Recognition of a peptidase A2 domain by a designed minibinder

A phenylalanine projected from a loop at one end of the binding site. Next to it lay a patch of aliphatic side chains, bordered by acidic residues and the edge of a β-strand. The target was a peptidase A2 domain-containing protein from the rust fungus Austropuccinia psidii MF-1, and the binder had 72 residues. Every structure here was a model, and every gain, loss or lack of effect was estimated by computation, not measured.

Target sequence: MCKTKPAKGKGYTAGASCITSVLMNDIVAKVNLDTGAFCTCVGKDYLQVILTEWKNNLLQIEGVQLSSASNNMYPLGILDTNLVFPHPAGSIRVKTEIVVMDNCTSQHIILGNDYLNIYGIDINNHKDRYFTIRENKRQKFAFSNMPKQISIVSSKNDTHKEEFVSN

Starting binder: PLDLDNLPVEPGVIVRQVGDQLVFYDSRRKRVYRLPAAALRARESDTEEDLRRRLRLFYRALRDGAEIRVLN

Co-folded model of the target and the binder:
Amino acid sequence: MCKTKPAKGKGYTAGASCITSVLMNDIVAKVNLDTGAFCTCVGKDYLQVILTEWKNNLLQIEGVQLSSASNNMYPLGILDTNLVFPHPAGSIRVKTEIVVMDNCTSQHIILGNDYLNIYGIDINNHKDRYFTIRENKRQKFAFSNMPKQISIVSSKNDTHKEEFVSN
Amino acid sequence: PLDLDNLPVEPGVIVRQVGDQLVFYDSRRKRVYRLPAAALRARESDTEEDLRRRLRLFYRALRDGAEIRVLN
Repeated sequence: MCKTKPAKGKGYTAGASCITSVLMNDIVAKVNLDTGAFCTCVGKDYLQVILTEWKNNLLQIEGVQLSSASNNMYPLGILDTNLVFPHPAGSIRVKTEIVVMDNCTSQHIILGNDYLNIYGIDINNHKDRYFTIRENKRQKFAFSNMPKQISIVSSKNDTHKEEFVSN
Repeated sequence: PLDLDNLPVEPGVIVRQVGDQLVFYDSRRKRVYRLPAAALRARESDTEEDLRRRLRLFYRALRDGAEIRVLN
């Protein structure tokens, strides 16, 4: 689930090993495929870094706390967007509703069970680590959580380029 | 303000207002979930879909055992 700020301590998600890079409205974002999350969400601090105009089309939610066990979550609203999963054999675009949380410290979008189920995302954690989307199980998508060399650089306002940094 | 009766939230789940509570009826799980209606904070500009999207979040949280608390 989306991590919350505990009192002064650092929280970190156990799902960091299932991270991949996507394009969200032409901007590179990290997505964690999290089978333990009941909803798809993002912390506002990370969202502010990757989409500074995130408030413009936000369906606001205010005045509620969601809590389970020792975690409290403070939703701010729902953002409609598209996530593009890049692939040499053809990228896949999915329409996504993301809940923006006030107190989530994760440095990635959490793609929860709602969208994992809707888009038929299967995660393979044995032998070769990959995931598949929908019915095309021959198209395997990679996780980007090692090695340290995938970066995508936006240059100028209207242009984007992709750059891989090799060590 | 929300005053819709039997609004569909997702397949097999509807919500209705009963007094000051919103009540989710989940026919597939044979469960009922409740929260204060004040949590919705419906606005005149909200479409039915806007309300459904907020209600879906609340339902899924309650289904997974979370509590929903209305803040001041």

The binder's helix initially lay across target Phe38, Leu59, Ile61, Val64 and Val99. Binder residues 67 to 71 ran alongside target residues 63 to 67, joined by backbone hydrogen bonds. Each variant carried swaps in the binder and was compared with the current lead, at first the starting design.

(1) Arg60Lys, Val70Asp and Leu71Val together were predicted to bind far worse. In the loop after the pairing strand, Leu71 had rested against target Gly63, Val64, Gln65 and Tyr74. The shorter valine kept the backbone hydrogen bond to target Gly63 but reached neither Gln65 nor Tyr74. On the helix, Lys60 preserved the salt bridge to target Asp114, while position 70 only grazed the target with either side chain. Reduced packing at 71 was a plausible cause, though it was not isolated.

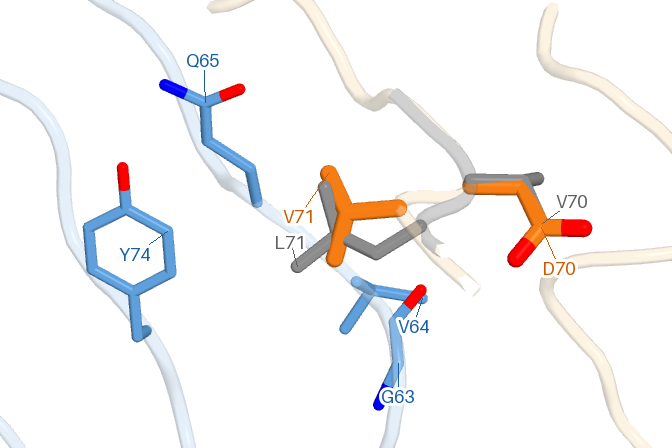
Leu71Val and Val70Asp beside target Gly63, Val64, Gln65 and Tyr74, with old side chains gray, new ones orange and target residues blue. Each close-up shows one of several predicted models, with close polar atoms joined by dashes; the description keeps to bonds found in a majority of the models.

(2) A variant with Arg41Gly, Arg60Val and Val70Tyr was expected to reduce affinity sharply. Glycine removed the loop arginine's packing on target Glu62 and Gly63 and its hydrogen bond to the Glu62 backbone. Val60 still touched target Asp114 but had no charge to pair with it, and Tyr70 made only glancing contact. Binder Arg54 also lost its backbone bond to target Gln60. A new salt bridge from binder Arg52 to target Glu97 apparently could not compensate.

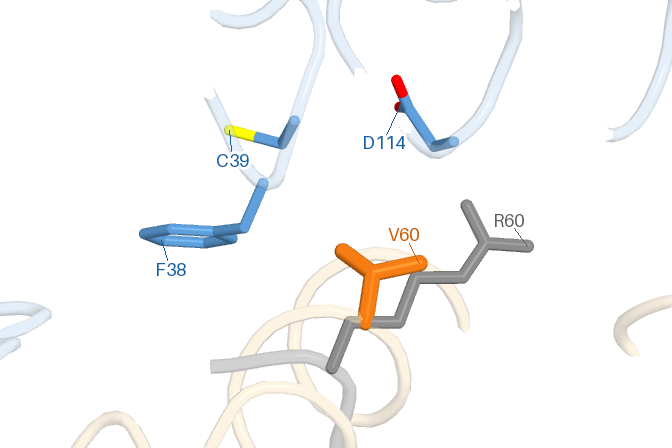
Arg60Val near target Phe38, Cys39 and Asp114.

(3) Phe58His, Ile68Tyr and Leu71Ala were predicted to weaken binding greatly, and the complex could not be modelled reliably. Helix residue Phe58, strand residue Ile68 and loop residue Leu71 had all converged on target Val64, with Ile68 also meeting Leu66. Making the first more polar, the second bulkier and the third smaller may have disrupted this hydrophobic cluster.

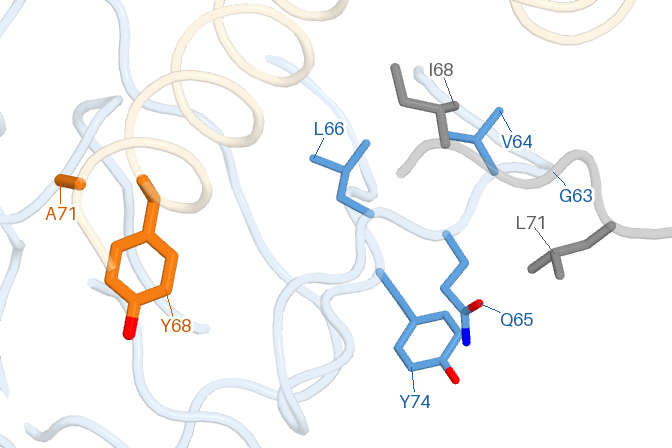
Leu71Ala and Ile68Tyr overlaid on the earlier pose, near target Val64, Leu66 and Tyr74.

(4) Two helix swaps, Glu49Asp and Leu57Met, were expected to enhance affinity. Glu49 had sat near the like charge of target Glu97, and the shorter aspartate no longer did. Leu57 had contacted target Cys39, Leu66 and Val99, whereas the flexible methionine settled against Ile61 and Val99. Binder Arg43 gained a hydrogen bond to target Gln60, and binder Arg53 left target Ile78. Less repulsion, a better nonpolar fit or both could account for the gain. This variant became the current lead.

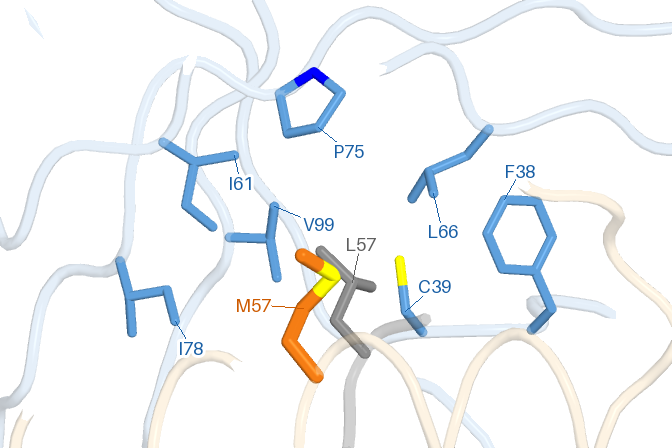
Leu57Met among target Cys39, Ile61, Leu66, Ile78 and Val99.

(5) With Ala39Asp, Arg56Met and Glu67Val, the design was predicted to bind much worse and had no dependable docked structure. Loop residue Ala39 had just brushed target Val64, so aspartate may have brought charge too near a nonpolar surface. Methionine could not replace the salt bridge from helix residue Arg56 to target Glu97. Glu67 had bonded to target Ser67 through its backbone, which valine could in principle also do.

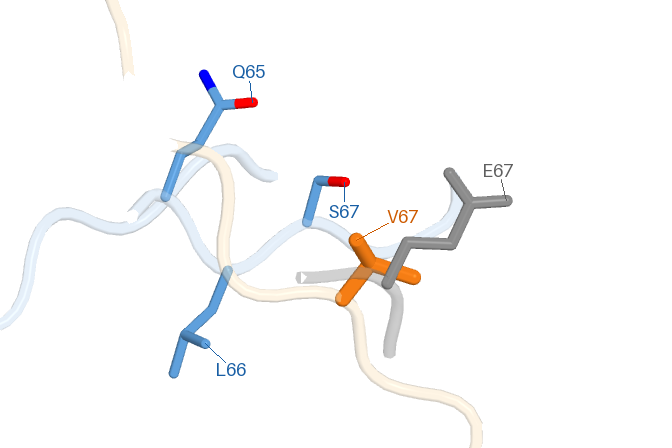
Glu67Val superimposed on the earlier pose, beside target Gln65, Leu66 and Ser67.

(6) Combining Arg63His, Gly65Ser and Glu67Ser was expected to reduce affinity severely, and the binder's placement became uncertain. Arg63 on the helix and Gly65 in the following loop had scarcely met target Asp114 and Ser67, respectively, and Glu67 had supplied a backbone bond. These contacts did not explain the loss, although the turn between helix and strand may have needed glycine's conformational freedom.

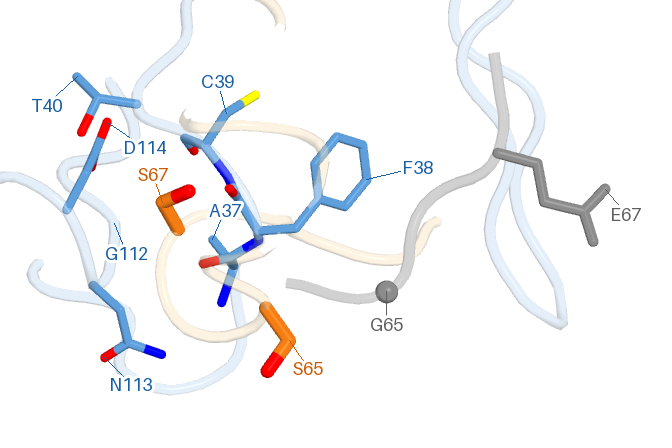
Glu67Ser and Gly65Ser overlaid on the earlier pose, with target Phe38, Asn113 and Asp114.

(7) The variant carrying Gln21Glu, Arg63Ala and Asp64Asn was predicted to bind better. At the end of the helix, Asn64 kept the aspartate's contact with target Phe38 and added one with Asn113. A neutral amide may have suited this spot, close to an aromatic ring and the acidic target Asp114. Ala63 gave up a marginal contact, and strand position 21 stayed off the interface. Binder Met57 reached target Ile78, while binder Arg60 traded its salt bridge with Asp114 for one with Glu97. All three swaps were carried into the current lead, their separate contributions unknown.

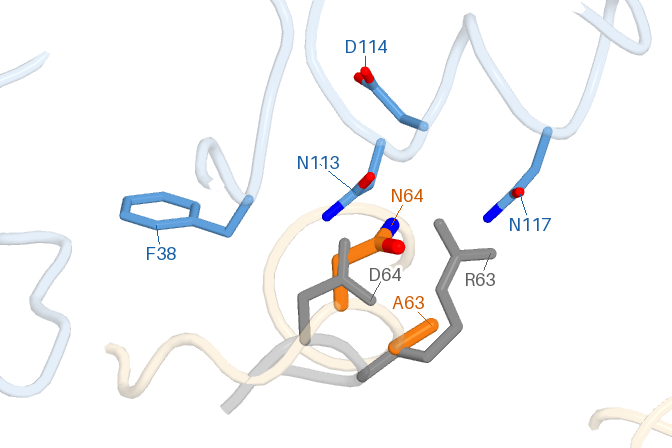
Asp64Asn and Arg63Ala near target Phe38, Asn113, Asp114 and Asn117.

(8) Arg60Lys with Leu71Ile was expected to reduce affinity. In the current lead, Arg60 paired with target Glu97, lay against Asp114 and hydrogen-bonded to Tyr115. Lysine, lacking the broad guanidinium group, engaged only Asp114. Ile71 kept all the leucine's partners. Elsewhere, binder Met57 moved from target Ile78 to Pro75, Ala61 gained target Leu66, and Asn64 lost target Asn113. The smaller polar network at 60 offered one explanation, but an effect of isoleucine could not be excluded.

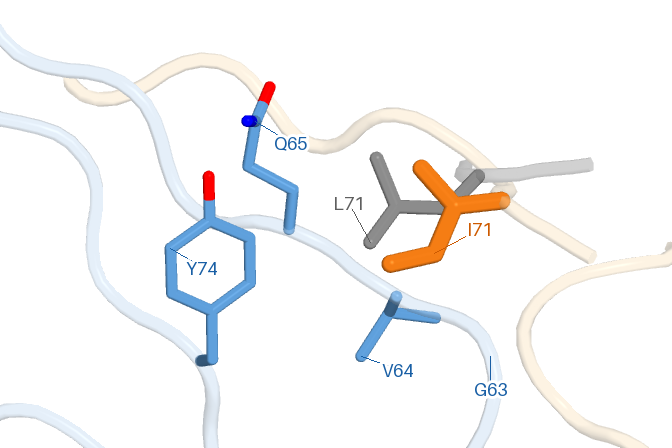
Leu71Ile against target Gly63, Val64, Gln65 and Tyr74.

(9) Arg53His plus Arg69Val was predicted to bind worse. On the helix, His53 kept target Leu59 and added packing on Ile78, Asp80 and Glu97, but replaced the salt bridge to Asp80 with a hydrogen bond. Val69 retained the strand's backbone bond to target Gln65. Binder Arg41 let go of target Glu62, and binder Asp50 of Leu59. Removing two positive charges may have been costly against this acidic site, despite the wider packing.

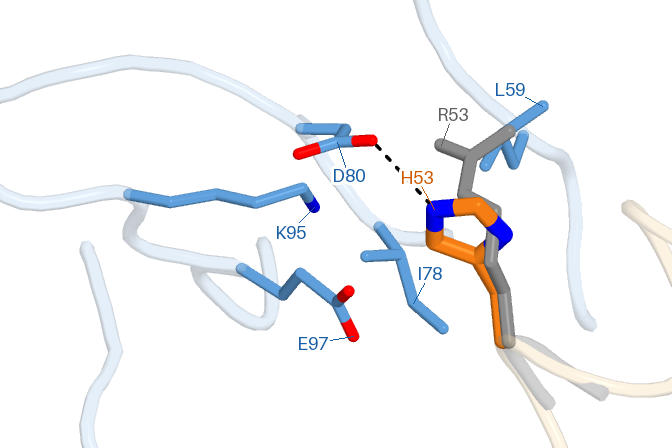
Arg53His with target Leu59, Ile78, Asp80 and Glu97.

(10) Asp3Pro and Glu67Thr were expected to leave affinity about the same. Position 3 lay in a loop away from the target. Thr67 maintained the backbone hydrogen bond to target Ser67, an interaction that needed no particular side-chain group. The current lead stayed in place.

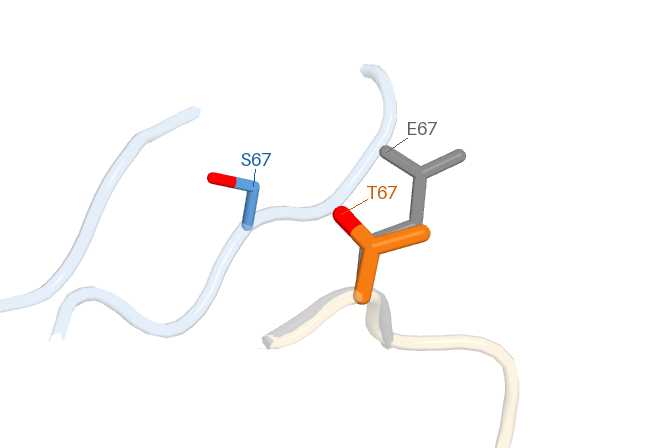
Glu67Thr opposite target Ser67.

(11) Pairing Glu44Pro with Glu67Thr made no appreciable difference to predicted binding. Neither glutamate nor proline at loop position 44 contacted the target steadily, and the strand pairing at 67 survived.

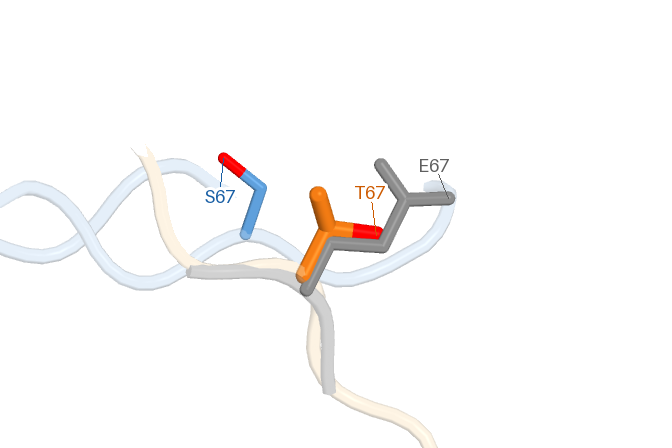
Glu67Thr and its target neighbour, Ser67.

(12) Pro11Glu, Leu51Val and Glu67Thr were predicted to be neutral as a set. Loop position 11 and helix position 51 remained outside the interface, and Thr67 held its backbone bond. Extra packing between binder Arg43 and target Gln60 brought no evident benefit.

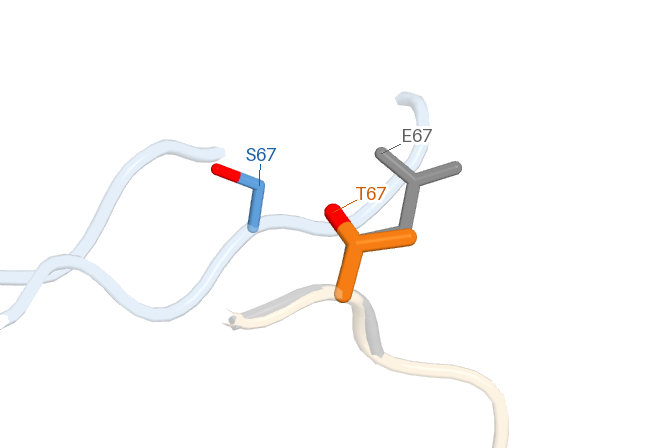
Glu67Thr alongside target Ser67.

(13) For Arg16Lys with Glu67Thr, expected affinity was essentially unchanged. The first swap conserved a positive charge on a strand with no lasting target contact, and the second again preserved the bond to target Ser67.

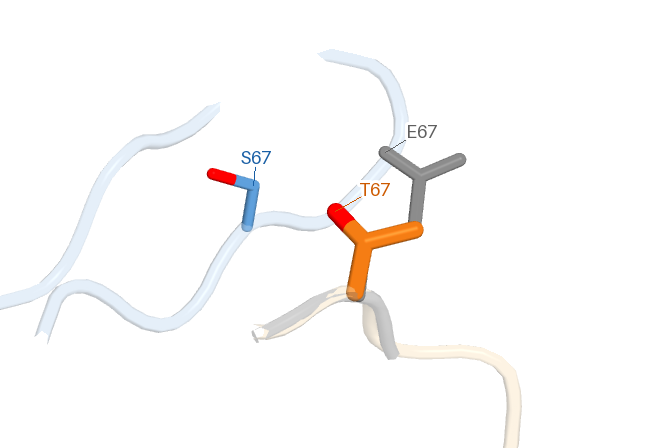
Target Ser67 beside the Glu67Thr swap.

(14) The Asp50Thr and Glu67Thr variant was predicted to bind about as well as the current lead. Thr50 on the helix touched target Leu59 as aspartate had, and the backbone bond at 67 persisted. Binder Arg54 lost its hydrogen bond to the backbone of target Gln60, suggesting that this bond was not essential by itself.

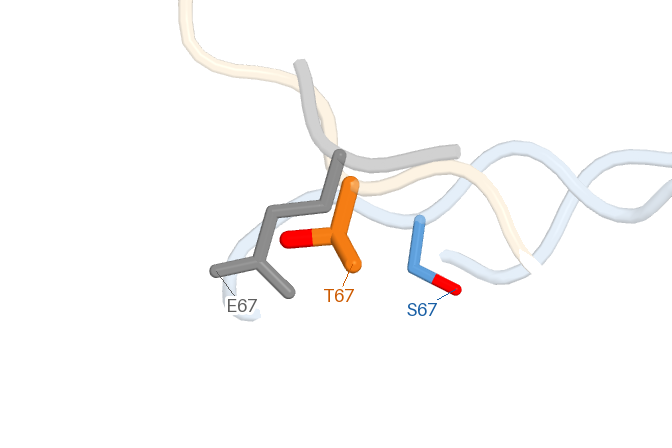
Glu67Thr facing target Ser67.

(15) Arg54Tyr and Leu71Ile were expected to lower affinity. Helix residue Arg54 had spanned target Leu59 and Ile61 and bonded to the Gln60 backbone, whereas the stiffer tyrosine met only Ile61. Binder Arg43 picked up a bond to that backbone, but Arg41 lost its hydrogen bonds to target Glu62 and Gly63. Ile71 again kept the leucine's partners, so the looser grip on this target loop seemed the likelier cause. Isoleucine nevertheless remained suspect, since both variants containing it fell behind.

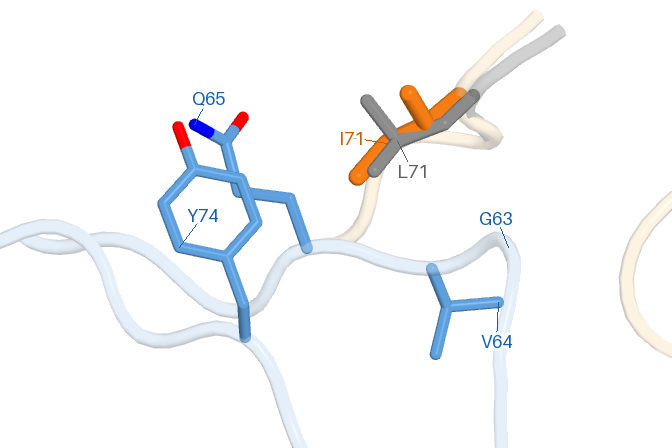
Leu71Ile next to target Gly63, Val64, Gln65 and Tyr74.

(16) Three loop swaps, Asp3Pro, Glu44Pro and Ser45Thr, had little effect on predicted affinity. None engaged the target before or after. Binder Asn64 lost its contact with target Asn113 without clear penalty, which argued against that contact alone explaining the gain in variant 7.

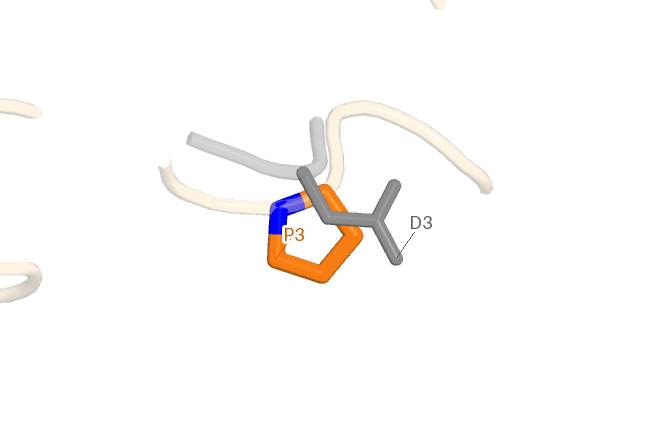
Asp3Pro, with no target residue near enough to draw.

(17) With Ile14Val, Arg16Lys and Ser45Thr, predicted binding stayed level. These conservative swaps, two in a strand and one in a loop, all fell outside the interface.

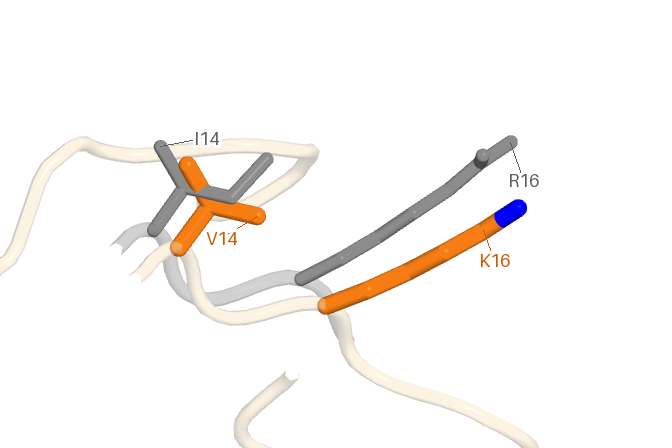
Ile14Val and Arg16Lys, with no target residue close by.

Variant 7 was the best design overall. It carried Gln21Glu, Glu49Asp, Leu57Met, Arg63Ala and Asp64Asn, had a confidently modelled interface, and was predicted to bind better than the starting design.

Final binder: PLDLDNLPVEPGVIVRQVGDELVFYDSRRKRVYRLPAAALRARESDTEDDLRRRLRMFYRALANGAEIRVLN

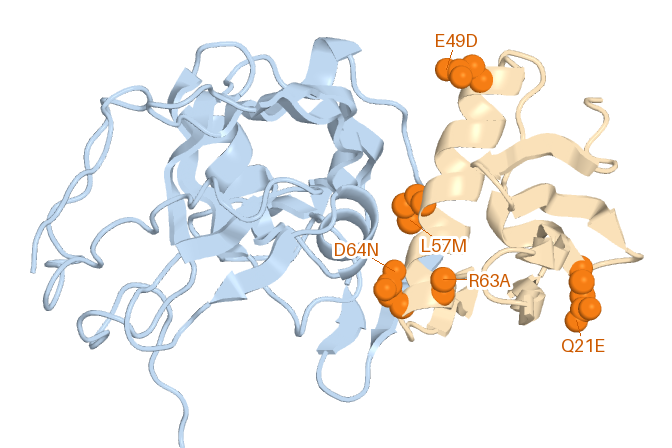
The final complex, with the target pale blue, the binder pale orange and side chains differing from the start shown as orange spheres.

Because swaps came in groups, preferences at single positions remained inferences. The predictions favored a nonpolar centre on the binder: Met57 against target Ile61, Ile78 and Val99, Phe58 against Val64, Ile68 against Leu66, and Leu71 reaching Tyr74. Target Phe38 was covered by binder Ala61, Ala66 and a neutral Asn64. Around this centre they favored arginines, at binder positions 41, 43 and 54 for the target loop from Leu59 to Gly63, at 53 for Asp80, and at 56 and 60 for Glu97. Backbone hydrogen bonds from binder positions 67, 69 and 71 secured the strand edge, with either glutamate or threonine suiting 67. The predictions weighed against replacing the interface arginines, shortening Leu71, disturbing the cluster around target Val64, or placing an acidic side chain near target Glu97.